# Mutations in an antibody Fv designed against the molybdopterin synthase sulfur carrier subunit

Target, the eukaryotic molybdopterin synthase sulfur carrier subunit: MQIKVLYFAKSREVAGVNEQTFELGDGAHTEDLLAQIIAAHPALDSVMKTCVFALNQEYVRPQDKEALKDGDEVAIIPPLSGG

Starting Fv, numbered sequentially along each chain: VH: EVQLVQSGAEVKKPGASVKVSCKASGYTFTEYHIYWVRQAPGQGLEWIGEIFVAVGAKNFNEKFKSRATLTVDTSTSTAYLELSSLRSEDTAVYYCARSDDDTYWGQGTLVTVSS VL: DIQMTQSPSSLSASVGDRVTITCKASQNVLNLLAWFQQKPGKAPKGLIRSASTLQSGVPSRFSGSGSGTDFTLTISSLQPEDFATYYCQQSYSKSPTFGQGTKVEIK

Computed backbone of the complex, before any changes:
Amino acid sequence: MQIKVLYFAKSREVAGVNEQTFELGDGAHTEDLLAQIIAAHPALDSVMKTCVFALNQEYVRPQDKEALKDGDEVAIIPPLSGG
Amino acid sequence: EVQLVQSGAEVKKPGASVKVSCKASGYTFTEYHIYWVRQAPGQGLEWIGEIFVAVGAKNFNEKFKSRATLTVDTSTSTAYLELSSLRSEDTAVYYCARSDDDTYWGQGTLVTVSS
Amino acid sequence: DIQMTQSPSSLSASVGDRVTITCKASQNVLNLLAWFQQKPGKAPKGLIRSASTLQSGVPSRFSGSGSGTDFTLTISSLQPEDFATYYCQQSYSKSPTFGQGTKVEIK
């Protein structure tokens, strides 16, 4: 499956790109995507500890292991309010 | 400097809806969350929900999820909270806030729900 | 939801006193904890973000510490303008929550 990732704020600064497409196996979850993001951008490891995913306009944490499907968009957004 | 300016006080009857605006200036509107908090008279702060402007991703307190709508207009840098099916217990001051780095709050909008 | 419990609910102190307010989370929130000050009739004001980072324009007598579940706001030398209610908030979970508030009164 193909997943489009959008980077914002600190994650965009560290990643150096606005967006990126990842290829994942069928049945992948948000935690699998996080691992691929960190593999592609090791400097994001610390940033991603506090960032949140927006999966199809819903807030999820990568650790929630939400299922992904082909064509999903995941935005890496800054920490929730209170930061 | 970062400013959030909210619409004026509202008086509503039970069963009506209210739409509160929050106009942002002094920063890149699309790069941040806008979140909404209310405070009933003499009470603490209650989080309603938030929107990440750039993608329109929304997150709600379950208490409000069926009645609250969060929208933005990026051309005017304005966020909106609409709360429907109003009850007397919805009487409160409603605040918008921008968070992440430093947190900035709007001045508040008093919504009074009475018959 | 993650419950945030502040202690004490209220306190009275004299100008110049060291004031300590605690905030306890029902589960680990990392360092994703903020402190807000609210004066009567005013909007809240951000004081501390990320548990210990002072927001711009906040006097250095305010400090925050802690991580995980136990957090502290300290006012090293209480001033007359510090009369307010203080709130902590976690933003680790999908549903951010506030503490119930701590009212600080100046004797």

All structures and effects below are computational predictions, and real binding may differ.

## 1. Heavy A54K + light S91W

Heavy A54 rests on target F8, while light S91 contacts target L80 and hydrogen-bonds to the target S81 backbone. Carrying both mutations, the binder is predicted to bind worse than its parent, the starting design. The tryptophan reaches target T50, P79 and the C-terminal tail but loses the hydrogen bond, and the lysine brings positive charge near target R12. Either could be responsible.

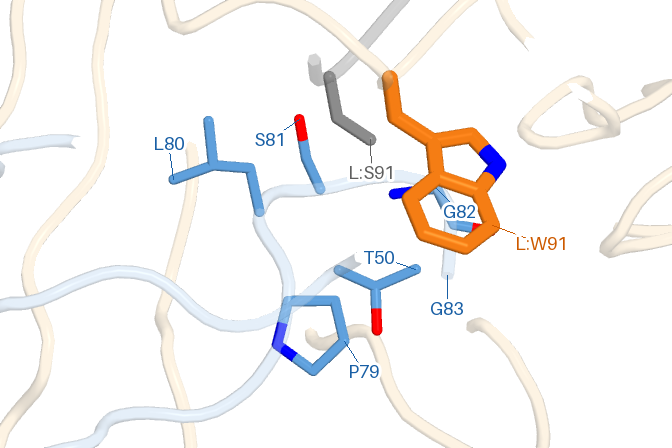
Light S91W by target T50 and P79 to G83, with the old side chain gray, the new one orange and target residues blue. The close-ups each come from a single predicted structure, whose polar contacts are dashed; the description keeps to bonds found in a majority of the models.

## 2. Heavy E31D + light S91Q

Heavy E31 forms a salt bridge with target R12 and, like light S91, a hydrogen bond to target backbone, here at A9. Introduced together, the mutations leave predicted affinity conserved, and the parent stays. Both hydrogen bonds disappear, but the aspartate keeps the salt bridge, which may be the more important interaction.

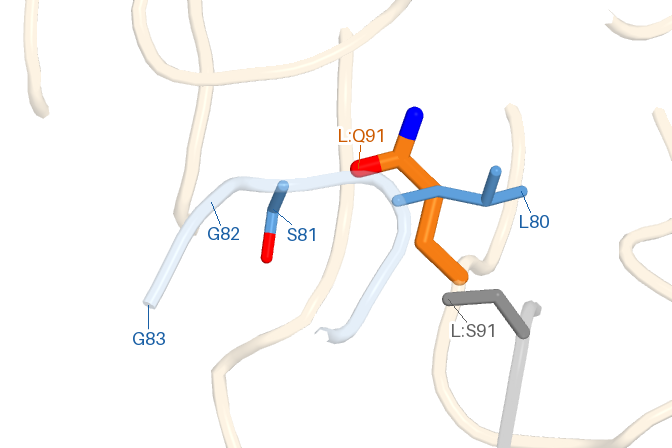
Light S91Q beside target L80 to G83.

## 3. Heavy E31L + heavy A57R

Heavy E31 pairs with target R12, and heavy A57 in CDR-H2 lies against target Q57 and Y59. The predicted affinity conferred by these mutations trails the parent's by a wide margin. The variant cannot be placed reliably on the target, so its contacts are unknown. Lost charge pairing and crowding by arginine are both plausible causes.

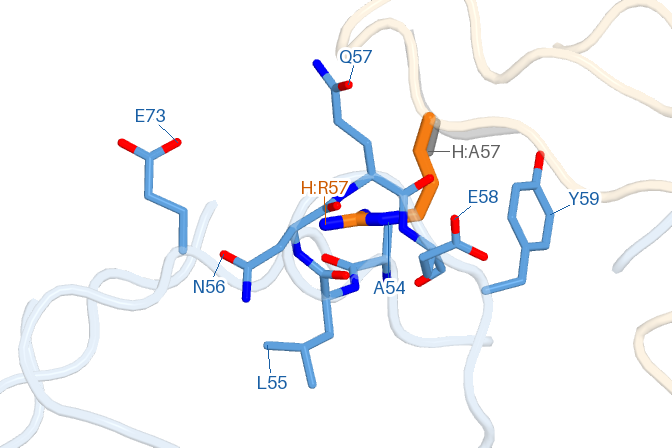
Heavy A57R, overlaid on the parent's pose, near target A54, Q57 and Y59.

## 4. Heavy G56S

Heavy G56 in CDR-H2 only grazes target Q57. Carrying G56S, the binder is predicted to bind better, and it becomes the parent. The serine makes no closer contact. Elsewhere, light K94 gains a salt bridge with target D64 and heavy E31 loses its bond to target A9, suggesting an indirect effect, perhaps through loop shape.

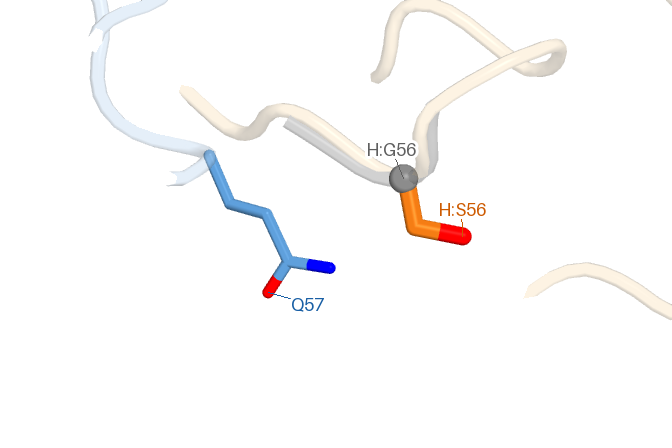
Heavy G56S next to target Q57.

## 5. Heavy Y35R

Heavy Y35 now sits against target L80. Introduced into the binder, Y35R conserves predicted affinity and is not retained. The arginine keeps that contact and hydrogen-bonds to the backbone of target G82 and G83. However, heavy H33 and E50 lose packing against target Y59, which may cancel the gain at the tail.

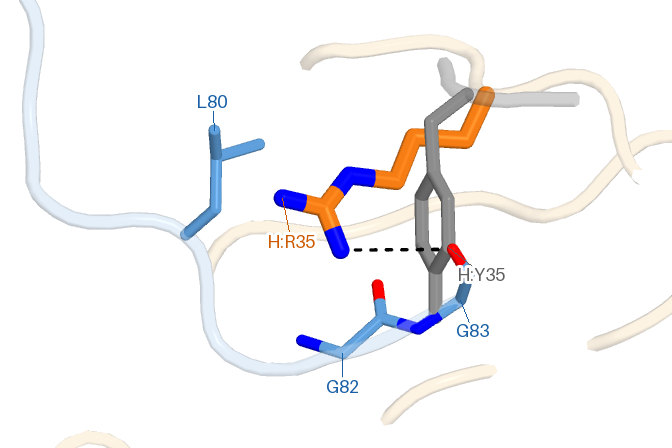
Heavy Y35R with target L80, G82 and G83.

## 6. Heavy Y35D + heavy S56I

Heavy Y35 contacts target L80, and heavy S56 brushes target Q57. The modelled affinity conferred by this pair falls below the parent's. The isoleucine remains peripheral, and the aspartate has no consistent target contact. Since tyrosine and arginine both reach target L80, heavy position 35 may need length, although S56I could also contribute.

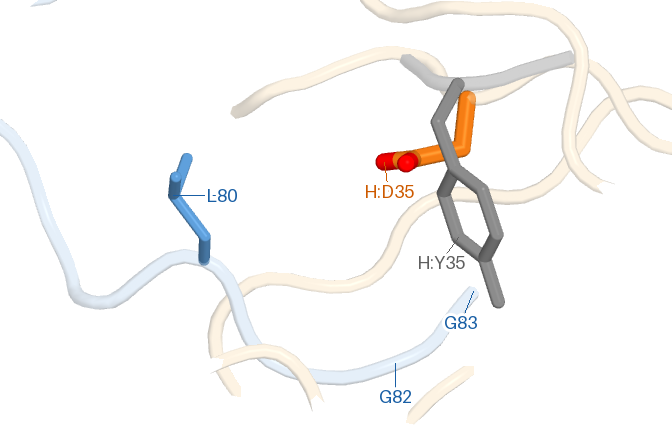
Heavy Y35D near target L80, G82 and G83.

## 7. Heavy K58R + light K94L

Heavy K58 hydrogen-bonds to target Q57 through their backbones, and light K94 in CDR-L3 pairs with target D64. Carrying both mutations, the binder is expected to outperform the parent, which it replaces. The arginine preserves the backbone bond, while the leucine settles against target V52, Y59, V60 and R61. Covering this largely nonpolar patch may be worth more than the salt bridge, though neither mutation is tested alone.

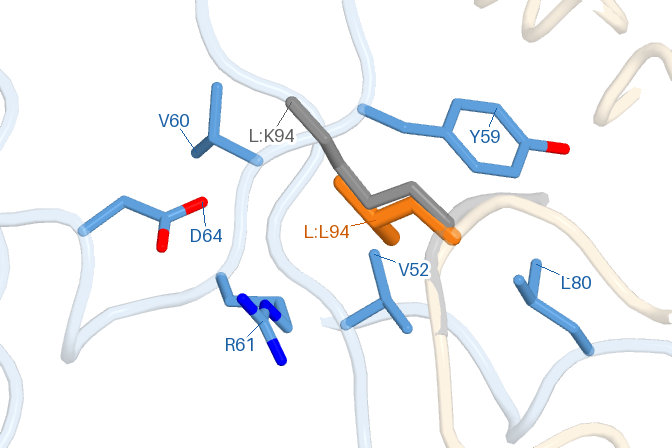
Light K94L among target V52, Y59, V60, R61 and D64.

## 8. Heavy E31W + heavy A57T + heavy D100T

Heavy E31 pairs with target R12, heavy A57 meets target Q57 and Y59, and heavy D100 contacts target P78. Introduced together, the mutations severely compromise predicted affinity. The tryptophan only skims target R12. Heavy T100 keeps its contact and heavy T57 adds a hydrogen bond to target Y59, but heavy H33 loses its hold on target Y59 and I77. That disturbance and the missing salt bridge probably outweigh the additions.

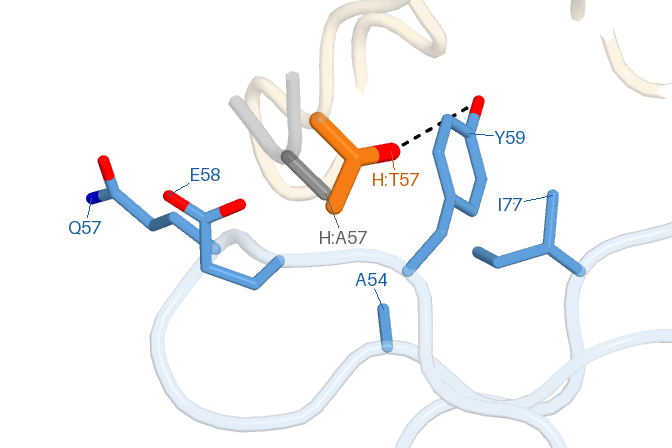
Heavy A57T against target A54, Q57, E58 and Y59.

## 9. Heavy N59D + light L94M + light P96G

Heavy N59 contacts target Y59, light L94 covers the patch around target V52, and light P96 lightly touches target L80 and S81. The predicted affinity conferred by the trio trails the parent's. The aspartate still meets target Y59, but the methionine gives up target V60 and R61. Reduced coverage could explain the decline, as could a CDR-L3 loosened by glycine.

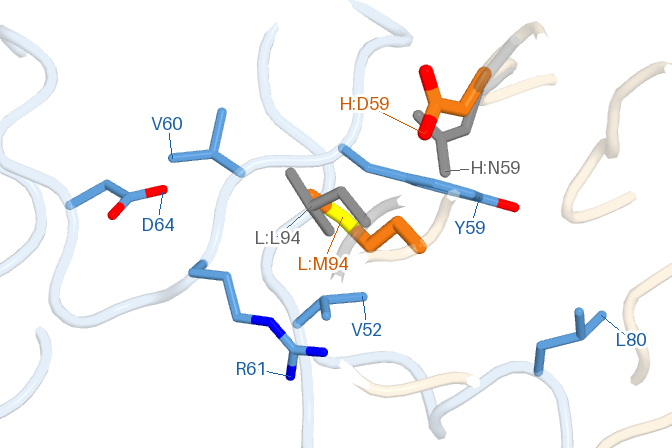
Light L94M + heavy N59D around target V52, Y59, V60 and R61.

## 10. Heavy S99W + light R49E + light L94I

Heavy S99 contacts target S81 and bonds to the backbone of target G82, which framework residue light R49 grazes. Light L94 occupies the patch around target V52. Carrying these mutations, the binder is predicted to bind less well than the parent. All the new side chains make only marginal contact. The tryptophan loses the hydrogen bond, and the β-branched isoleucine seems to fit less well than leucine, but their effects cannot be separated.

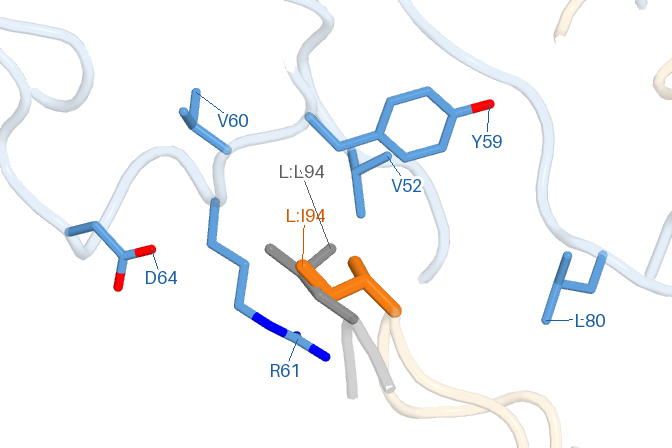
Light L94I near target V52, Y59 and R61.

## 11. Heavy F29S + light Y92G

Heavy F29 has no persistent target contact, and light Y92 just reaches target R61 and Q63. Introduced into the binder, the pair improves predicted affinity and is carried forward. Neither new residue engages the target. Heavy E31 gains contact with target F8 and light L32 with target P79, while heavy H33 shifts its packing from target Y59 and I77 to L80. The loops may settle differently, but the contacts give no clear explanation.

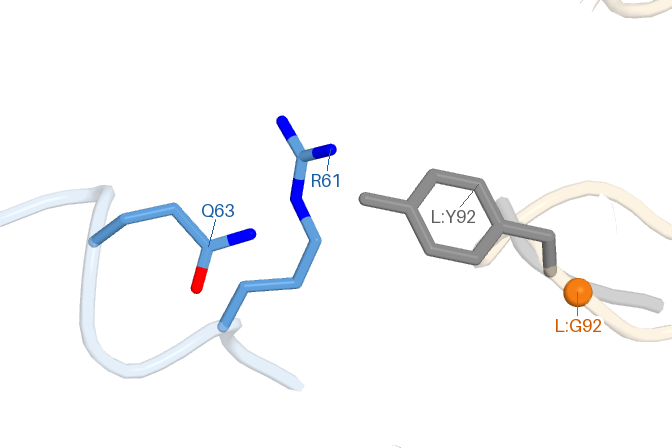
Light Y92G near target R61 and Q63.

## 12. Heavy N59Y + heavy D101Y + light S50T

Heavy N59 lies against target Y59, heavy D101 makes no lasting contact, and light S50 skims target S81 to G83. The expected affinity conferred by these mutations roughly equals that of the parent, which is kept. The tyrosines contact target Y59 and G82, respectively, and the threonine stays marginal. These sites appear to accept extra bulk without rewarding it.

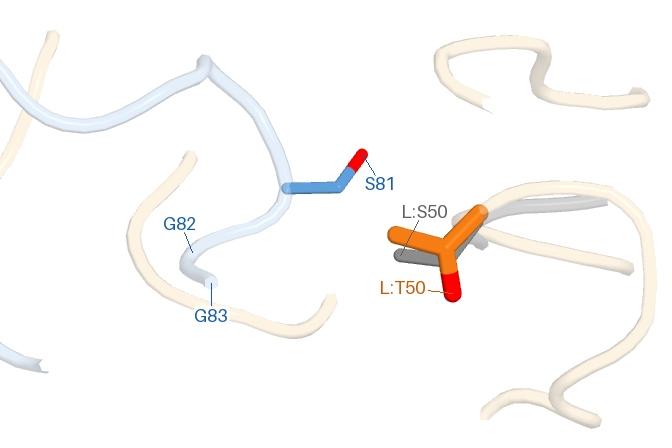
Light S50T beside target S81, G82 and G83.

## 13. Heavy A57R + light L32I + light S50T

Heavy A57 contacts target Q57 and Y59, light L32 rests on target T50 and P79, and light S50 borders the tail. Carrying all three mutations, the binder is predicted to bind far worse than the parent. The light-chain contacts are preserved. The arginine reaches target A54 and gains a backbone-mediated bond to target Y59, but heavy V55 and R58 lose their backbone bonds to target Q57. Bulk at heavy position 57 probably displaces CDR-H2, consistent with trials 3 and 8.

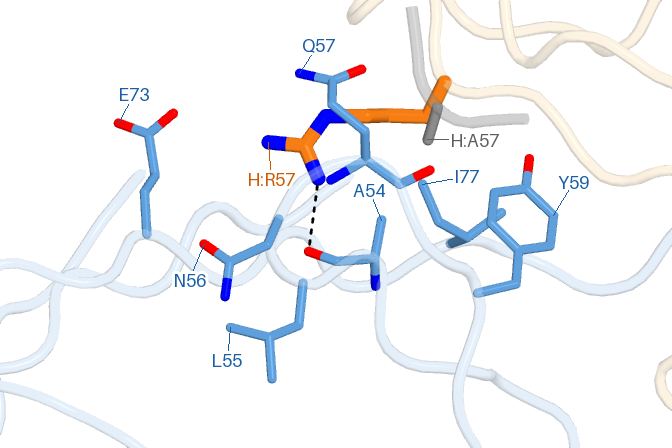
Heavy A57R among target A54, Q57 and Y59.

## 14. Heavy S99D + heavy D100E + light S95L

In this parent, heavy S99 in CDR-H3 only brushes target L80 and S81, while heavy D100 and light S95 lack stable contacts. Introduced together, the mutations improve predicted affinity, giving a new parent. The aspartate lies against target L80 and hydrogen-bonds to both the backbone and side chain of target S81. The glutamate merely grazes target G82 and the leucine makes no steady contact, so anchoring of the tail by the aspartate is the likeliest, though unisolated, cause.

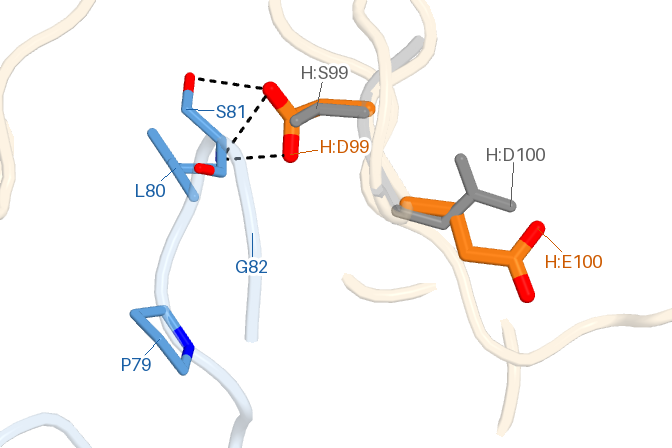
Heavy S99D + heavy D100E alongside target P79 to G82.

## 15. Heavy E50G + heavy F52L

Heavy E50 contacts and hydrogen-bonds to target Y59, and heavy F52 spans target F8, I77 and P78. The predicted affinity conferred by the pair falls far short of the parent's. The glycine loses contact, the leucine retains only target I77, and the CDR-H2 backbone bonds to target Q57 disappear. Shrinking both side chains probably hollows out the core of the interface.

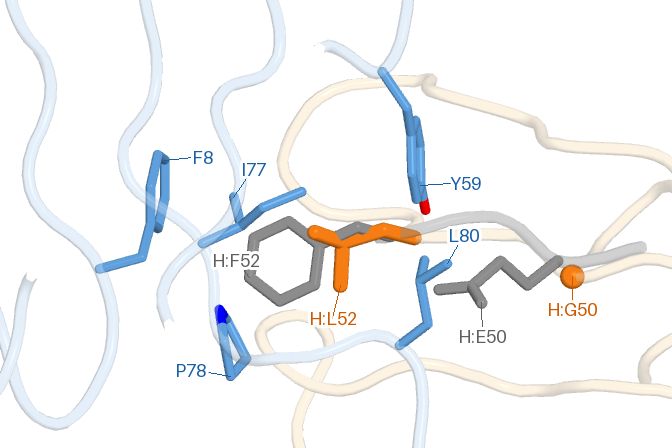
Heavy F52L + heavy E50G facing target F8, Y59, I77 and P78.

## 16. Heavy N59S + heavy D101E

Heavy N59 contacts target Y59, and heavy D101 now skims target S81 and G82. Carrying these mutations, the binder is expected to bind much like the parent, which stays. Both replacements reproduce the earlier contacts, suggesting, as in trial 12, that these positions tolerate changes in size.

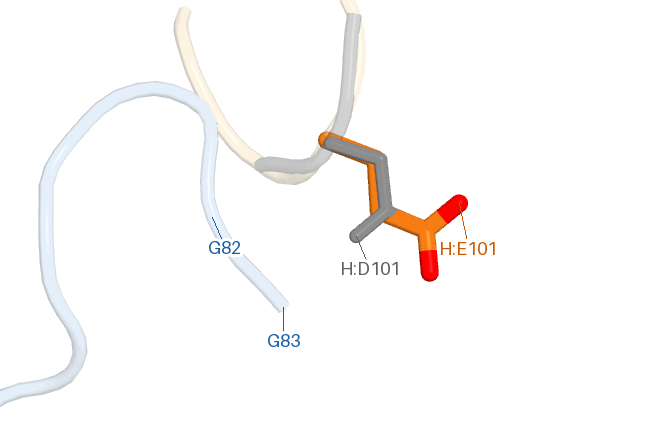
Heavy D101E near target G82 and G83.

## 17. Heavy E31Y + heavy E50F + heavy D101T

Heavy E31 engages target F8, A9 and R12, heavy E50 hydrogen-bonds to target Y59, and heavy D101 borders the tail. Introduced together, the mutations greatly compromise predicted affinity. The tyrosine replaces the salt bridge to target R12 with a hydrogen bond, the phenylalanine contacts target Y59 and L80 without hydrogen bonding, and the threonine stays peripheral. Heavy D99 also loses its bond to the target S81 side chain. Aromatic packing apparently cannot replace these polar interactions.

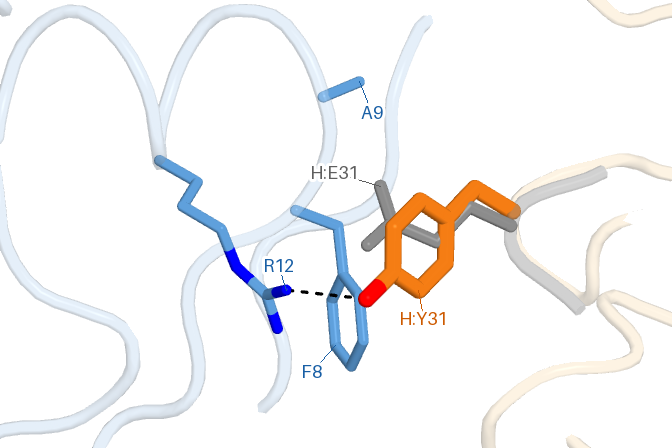
Heavy E31Y with target F8, A9 and R12.

## Final design and target preferences

The best design comes from trial 14 and is predicted to bind far better than the start, with a confidently modelled interface. It carries heavy F29S + G56S + K58R + S99D + D100E and light Y92G + K94L + S95L.

Final sequence: VH: EVQLVQSGAEVKKPGASVKVSCKASGYTSTEYHIYWVRQAPGQGLEWIGEIFVAVSARNFNEKFKSRATLTVDTSTSTAYLELSSLRSEDTAVYYCARDEDDTYWGQGTLVTVSS VL: DIQMTQSPSSLSASVGDRVTITCKASQNVLNLLAWFQQKPGKAPKGLIRSASTLQSGVPSRFSGSGSGTDFTLTISSLQPEDFATYYCQQSGSLLPTFGQGTKVEIK

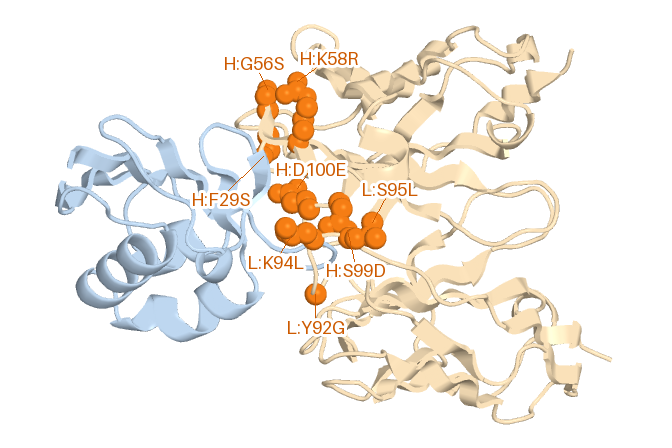
The final complex, with the target pale blue, the binder pale orange and side chains that differ from the start as orange spheres.

The predictions favor a nonpolar core held by specific polar contacts, although most evidence comes from combined mutations. Heavy F52 covers target F8, I77 and P78, while heavy H33 and E50 hydrogen-bond to target Y59. Heavy position 57 is best kept small, apparently letting heavy V55 and R58 bond to target Q57. An acid at heavy 31 suits target R12, and leucine at light 94 suits target V52, Y59 and R61. At target L80 and S81, the preference is for a long side chain at heavy 35 and a short hydrogen-bond acceptor such as aspartate at heavy 99. Heavy 59 and 101 appear more permissive.

The predictions argue against removing the acid at heavy 31 or 50, shrinking heavy 52, enlarging heavy 57, placing positive charge near target R12, or putting tryptophan against the tail. Extra contacts seem of little use when they displace existing ones.